# Shaping a nanobody against an SRA1/Sec31 domain

A helical surface that mixes hydrophobic side chains with lysine and arginine poses a double problem: a binder must cover the nonpolar patches while compensating any polar groups it shields from water. The target here, an SRA1/Sec31 domain-containing protein from fabids, presents such a surface to a nanobody. All structures and outcomes below are computed, and none has been tested by experiment.

Target sequence: MSHQKSVITTLTRLFNETSEALGGARANPGKKREIEDNSRKIGALFAKLNSGDISRNAADKLVQLCQALDNGDFGTALQIQVLLTTSEWDECNFWLATLKRMIKTRQNVRL

Starting nanobody: QVQLVESGGGLVQAGGSLRLSCAASGFTGIIDIMHWYRQAPGKEREWVAAIVADTGTPHYADSVKGRFTISRDNAKNTVYLQMNSLKPEDTAVYYCNVLIETSSFEWRRYWGQGTQVTVSS

Here is the predicted structure of the unmutated complex.
């Protein structure tokens, strides 16, 4: 339970920071579509986390990924994202590409 | 249509080496990750190695670390698996798998038909 809340907190911050990097409210139409897609995909993940509709293996990896993000360790976060793609594809594919995209965007932002 | 063509399988004695290749063609988009999986008789398919296409960063299952090396040639859209110090336990059908990012923010996963590797003791 607290692990799910921690994951939602970290990924919400990642989404917000990524959205700002894309221009936020002033994003051009292409960037606005990216922000909207990110929101939809991450929202689907949050719905699964809130309902408990997520496997233990996927949840454990998401916790580890978020701990890496909290420490600014984007390399480790991307490595765990590869492992989710490799082992949890059938469950996670809807939001995996979006997660990678946000992590890479955040990695390139200086704040 | 997307095609993945594996080659390089065969019969080899324990301690020997083989090099697998898999060439991807007929796709649109960008190859993101290339993988090798294997399936031994009576067992579930298991992941062996992956390589991130743009960075070349490799990842390995614990059972093959130090013995297998994954690499790629982006100009040929080809992934390789150099398998050294082969053991009878490595006997399996080896499958190539690629993850392709499309222009609509979607990923597609494709499988090859497999190539047999047999390691005799």
């Amino acid at each position: 339970m607290s692990h799910q809340k921690s994951v939602i907190t970290t990924l919400t911050r990642l989404f917000n920071e990524t959205s700002e990097a894309l221009g936020g409210a002033r994003a051009n139409p292409g960037k606005k579509r990216e922000i909207e897609d990110n929101s939809r995909k991450i929202g689907a993940l949050f719905a699964k986390l809130n309902s408990g509709d997520i496997s233990r293996n996927a949840a454990d990896k998401l916790v580890q990924l978020c701990q890496a993000l909290d420490n600014g360790d984007f390399g480790t976060a991307l490595q765990i994202q590869v492992l989710l793609t490799t082992s949890e594809w059938d469950e996670c594919n809807f939001w995996l590409a979006t997660l990678k995209r946000m992590i890479k965007t955040r990695q390139n932002v200086r704040l | 249509q997307v095609q993945l063509v594996e080659s390089g399988g065969g019969l080899v004695q324990a301690g020997g080496s083989l090099r697998l290749s898999c060439a991807a063609s007929g796709f649109t988009g960008i190859i993101d990750i290339m993988h090798w999986y294997r399936q031994a008789p009576g067992k579930e398919r298991e992941w062996v190695a992956a390589i991130v296409a743009d960075t070349g960063t490799p990842h390995y299952a614990d059972s093959v670390k130090g013995r297998f090396t994954i690499s790629r040639d982006n100009a040929k859209n080809t992934v390789y698996l150099q398998m050294n110090s082969l053991k009878p336990e490595d006997t399996a059908v080896y499958y190539c798998n690629v993850l392709i990012e499309t222009s609509s923010f979607e990923w597609r996963r494709y499988w090859g038909q497999g190539t047999q590797v047999t390691v005799s003791s």

Numbering is sequential along each chain and follows no antibody scheme. Initially, binder D32 (CDR1) and D54 (CDR2) form salt bridges with target K100 and K104, while framework W47 rests on target L83 and T86. In CDR3, L99, W107 and R109 gather around target W89. Each mutant is made from, and compared with, the best design so far, called the incumbent.

## 1. R109N

The R109N variant is predicted to be a weaker binder than the incumbent. Binder R109 lies against target W89, an aromatic ring suited to arginine's long chain and flat cationic head. The shorter, neutral asparagine yields no reliable model of the complex.

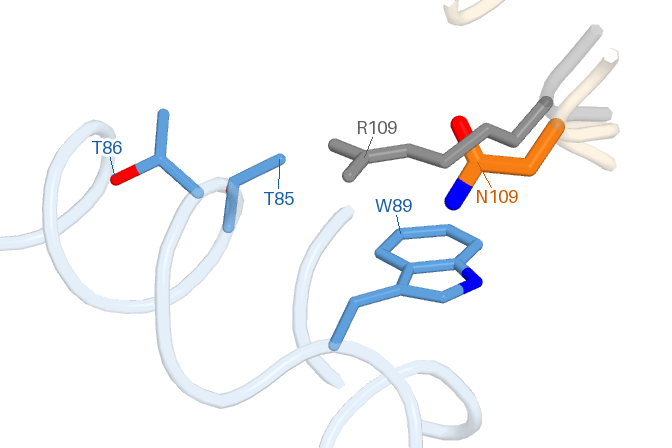
R109N near target T85, T86 and W89, with the old side chain gray, the new one orange and target residues blue. Dashes in these pictures mark polar contacts in a single prediction; the discussion ignores those that don't recur across predictions.

## 2. R109T

The predicted effect of R109T on binding is strongly negative. Again the nanobody cannot be placed with confidence. Short, branched threonine probably cannot reproduce arginine's contact with target W89.

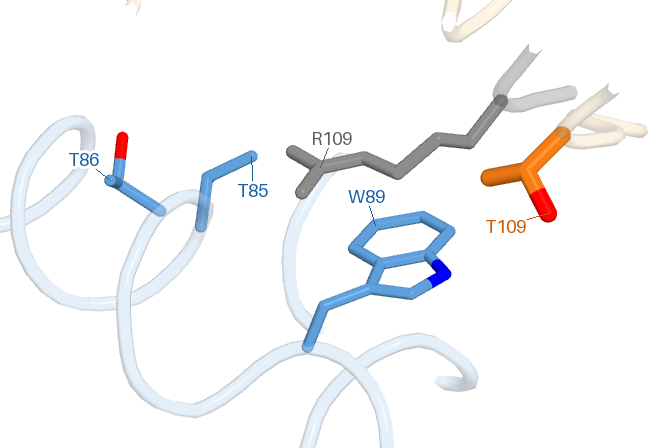
R109T beside target T85, T86 and W89.

## 3. F105R

F105R, in CDR3, is predicted to favor binding. Phenylalanine packs only against target R101, whereas arginine also reaches target E34 and D37, and its backbone hydrogen-bonds to target K41. Elsewhere, binder E101 gains a salt bridge with target R101, and binder H35 a hydrogen bond to target T85. These gains apparently outweigh placing a positive charge near target R101, and the mutant becomes the incumbent.

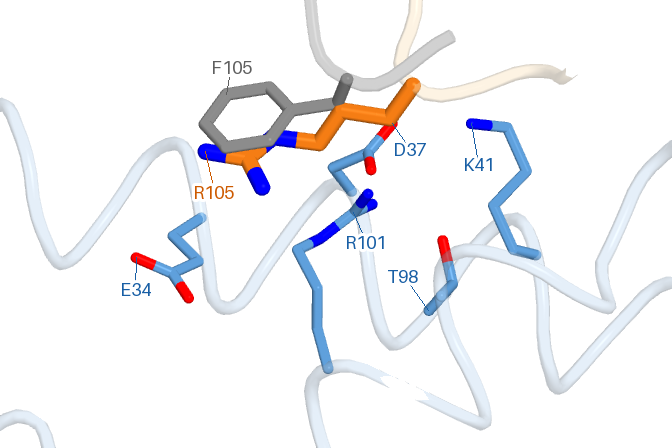
F105R among target E34, D37, K41, T98 and R101.

## 4. R108H

The R108H variant is expected to bind more weakly than the incumbent. This CDR3 arginine only grazes target W89, and histidine makes no persistent contact. Binder H35 also loses its hold on target T85, so the cost may be indirect.

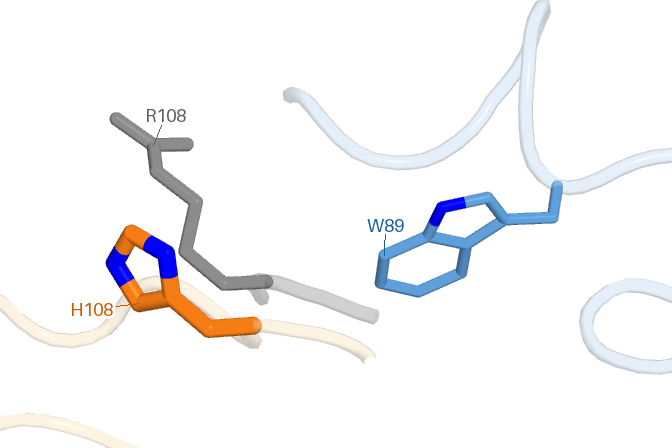
R108H near target W89.

## 5. R109Y

The computed effect of R109Y on binding is strongly negative. In the incumbent, R109 both covers target W89 and hydrogen-bonds to the backbone of target T85. Tyrosine gives no dependable binding geometry, suggesting that a large aromatic group cannot stand in for arginine.

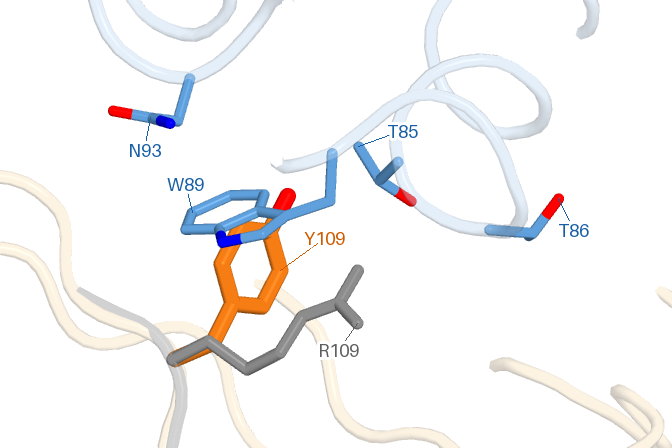
R109Y, overlaid on the earlier design's pose, with target T85, T86, W89 and N93.

## 6. V52L+L99P

V52L+L99P is predicted to disfavor binding strongly. Binder V52, in CDR2, brushes target V82 and K100, while L99 packs against target T85 and W89. The mutant has no reliable placement. Proline could distort CDR3, or leucine could crowd the interface, but their effects cannot be separated.

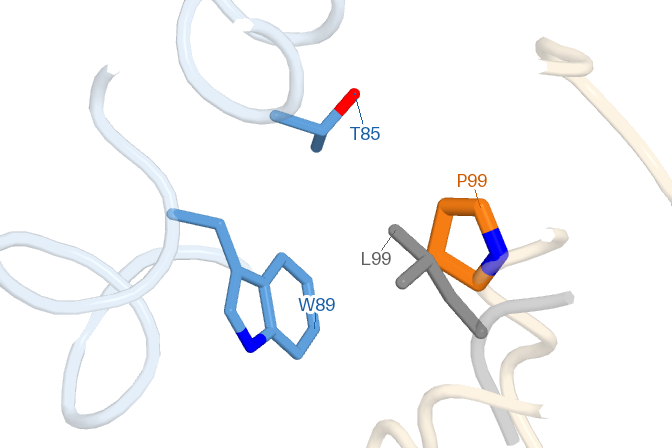
L99P beside target T85 and W89.

## 7. R105S+R108E

The R105S+R108E variant is predicted to bind about as well as the incumbent. Serine gives up arginine's contacts with target E34, D37 and K41, but hydrogen-bonds to target R101 and removes the neighboring like charge. Binder E108 makes no lasting contact. Binder E101 loses its salt bridge, and R109 its hydrogen bond to target T85. Gains and losses may cancel, and the incumbent stays.

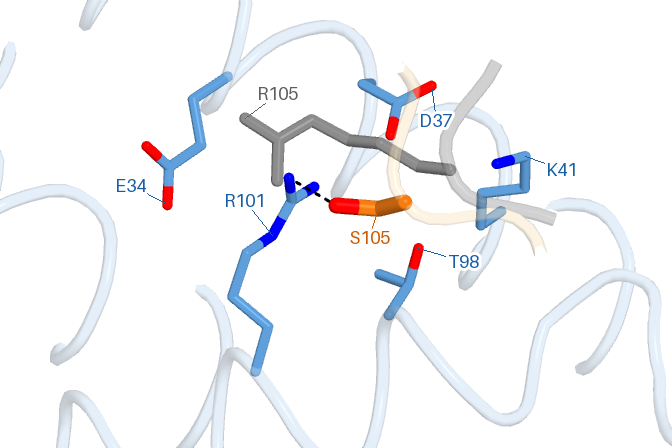
R105S among target E34, D37, K41, T98 and R101.

## 8. R109H

The modelled effect of R109H on binding is strongly negative. Histidine is shorter than arginine and mostly uncharged, and it too leaves the complex uncertain. The substitutions at this position together suggest that arginine's reach, its charge, or both are needed against target W89.

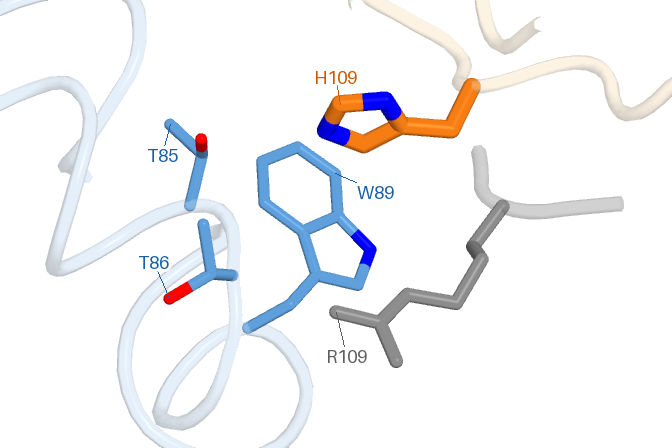
R109H beside target T85, T86 and W89.

## 9. L99V

L99V has a neutral predicted influence on binding. The smaller valine keeps contact with target W89 but loses target T85, as does binder H35, and R109's hydrogen bond to that residue disappears. Contact with the tryptophan seems to matter more than contact with the threonine. The incumbent retains leucine.

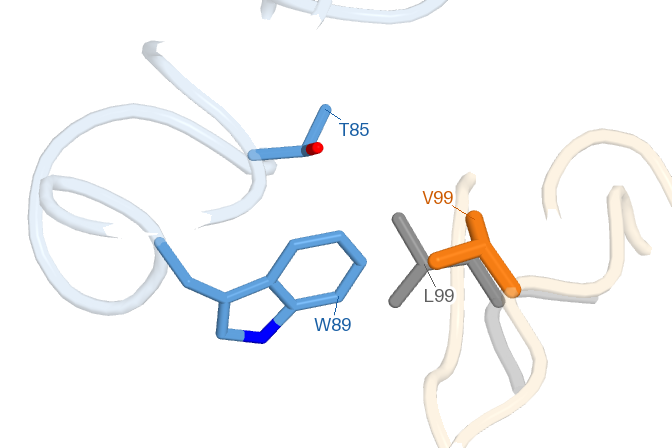
L99V beside target T85 and W89.

## 10. I33V+L99I

The I33V+L99I variant is essentially indistinguishable from the incumbent in predicted binding. In CDR1, I33 lightly touches target V82, T85 and K100, and valine brushes only V82. Isoleucine at 99 preserves packing on target T85 and W89, although R109 again loses its hydrogen bond. Both conservative replacements appear tolerated, but neither is kept.

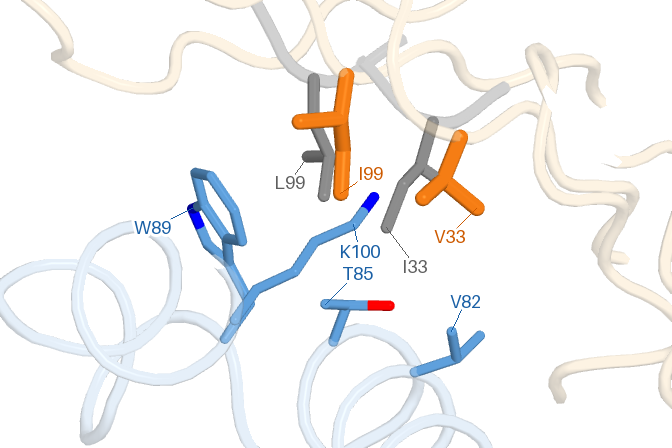
L99I and I33V with target V82, T85, W89 and K100.

## 11. I33F

The predicted effect of I33F on binding is neutral. Phenylalanine turns glancing contacts into packing against target L78, V82, T85 and K100. However, binder H35 no longer packs on target T85, and framework Y37 loses its hydrogen bond to the backbone of target T86. The added bulk may simply trade some contacts for others, and isoleucine stays.

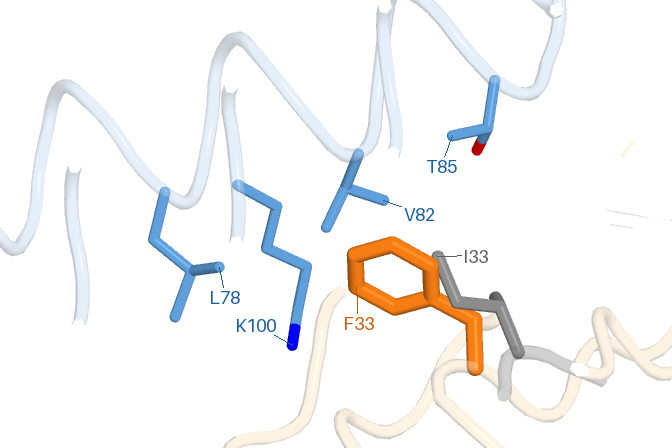
I33F among target L78, V82, T85 and K100.

## 12. W107Y

W107Y, in CDR3, is predicted to favor binding strongly. Tryptophan packs against target T85, W89, L96, A97 and K100. Tyrosine retains W89, L96 and A97 and adds a hydrogen bond to target Q81, while binder E101 settles against target A97. A smaller ring with a polar tip plausibly suits this hydrophobic pocket and its glutamine better. The mutant becomes the incumbent.

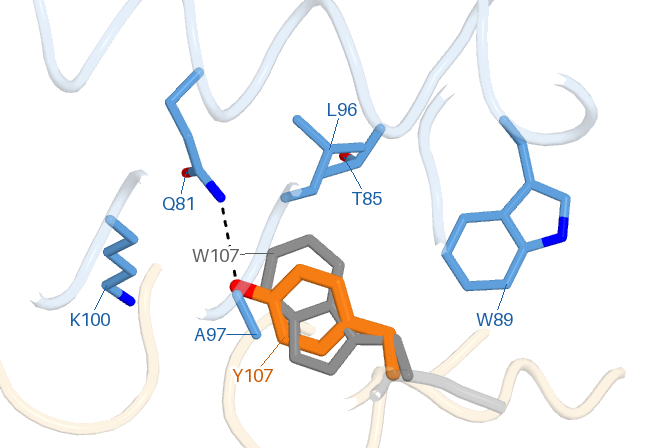
W107Y among target Q81, T85, W89, L96, A97 and K100.

## 13. I33T+R105S

The I33T+R105S variant is predicted to be a stronger binder than the incumbent. Threonine drops isoleucine's faint contacts with target Q81, V82 and T85. Serine forfeits the salt bridge that R105 now makes with target E34, but keeps the backbone hydrogen bond to target K41 and hydrogen-bonds to target R101. Binder E101 loses its salt bridge to that arginine.

Relief of charge repulsion may help, but R105S gave no net gain alongside R108E, and neither replacement is tested alone. Both are carried forward.

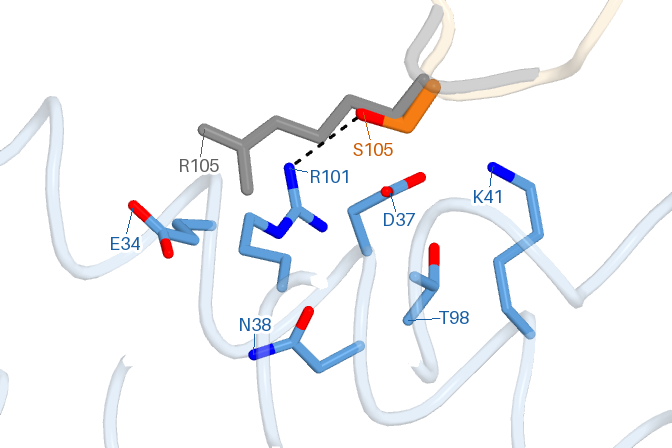
R105S among target E34, D37, N38, K41, T98 and R101.

## 14. D32E

The computed effect of D32E on binding is negative. Glutamate preserves both the packing and the salt bridge with target K100, so the local contacts do not explain the decline. Binder E106 loses contact with target K41, possibly because the longer side chain shifts the nanobody.

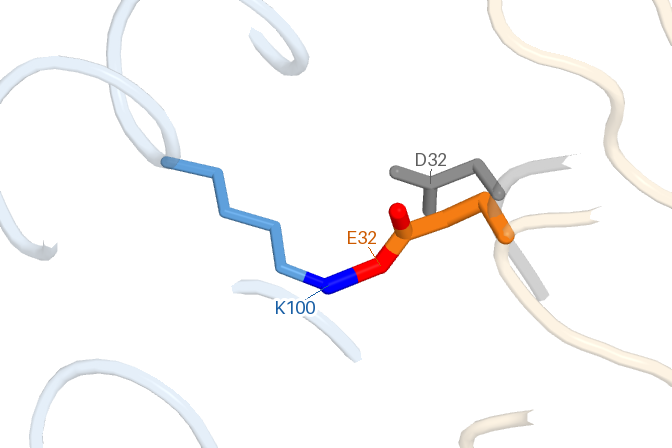
D32E beside target K100.

## 15. S105T

S105T is expected to have a neutral influence on binding. Threonine keeps the hydrogen bonds to target K41 and R101 and adds packing on target A97 and R101, while binder E101 loses contact with A97. The extra methyl group seems to bring no net benefit, so serine remains.

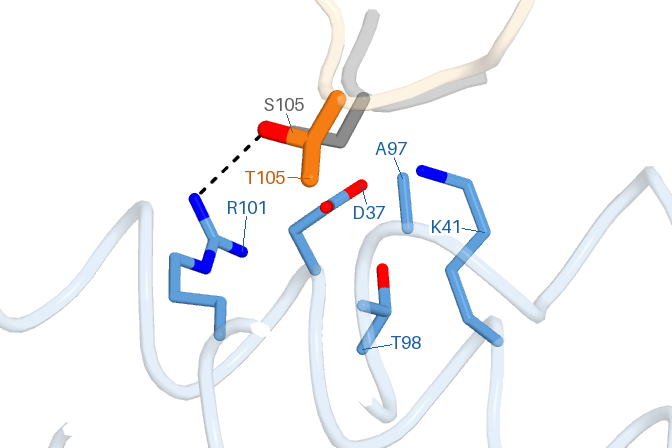
S105T among target D37, K41, A97, T98 and R101.

## 16. Y107I

The Y107I variant is predicted to be a much weaker binder than the incumbent. Isoleucine still touches target W89 and A97 but loses L96 and the hydrogen bond to Q81. Binder E106 also parts from target K41 and F94. Hydrophobicity alone appears insufficient here.

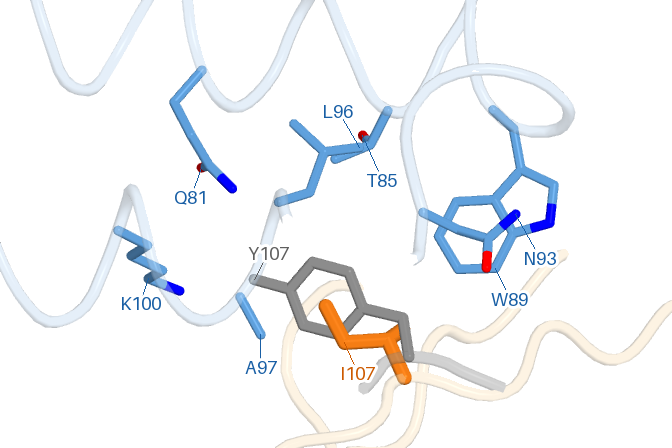
Y107I among target Q81, T85, W89, N93, L96, A97 and K100.

## What the target asks of a binder

The best design carries I33T+F105S+W107Y relative to the start. It has a confidently modelled interface and is predicted to bind far better than the starting nanobody.

Final nanobody: QVQLVESGGGLVQAGGSLRLSCAASGFTGIIDTMHWYRQAPGKEREWVAAIVADTGTPHYADSVKGRFTISRDNAKNTVYLQMNSLKPEDTAVYYCNVLIETSSSEYRRYWGQGTQVTVSS

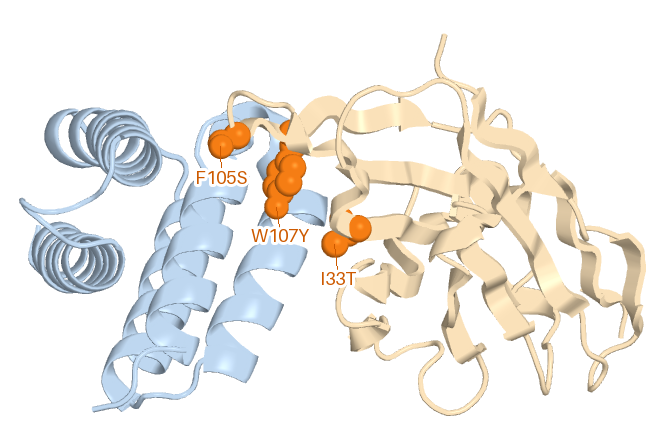
The final complex, with the target pale blue, the binder pale orange and side chains that differ from the start as orange spheres.

The predictions favor an interface centered on target W89, with arginine at binder position 109, an aliphatic residue at 99, and tyrosine at 107, where it also reaches target Q81. Beside target K41 and R101, they favor serine or threonine at binder 105, within a loop whose S104 and E106 also engage target K41. Aspartate is preferred to glutamate at binder 32, opposite target K100. The D54 salt bridge to target K104, W47 on target L83 and T86, and H59 on target Q79 and V82 persist, though these positions are never varied.

Binder position 33 appears permissive, and extra bulk there brings no predicted gain. The predictions argue against replacing R109, against isoleucine at 107 or histidine at 108, and against combining leucine at 52 with proline at 99.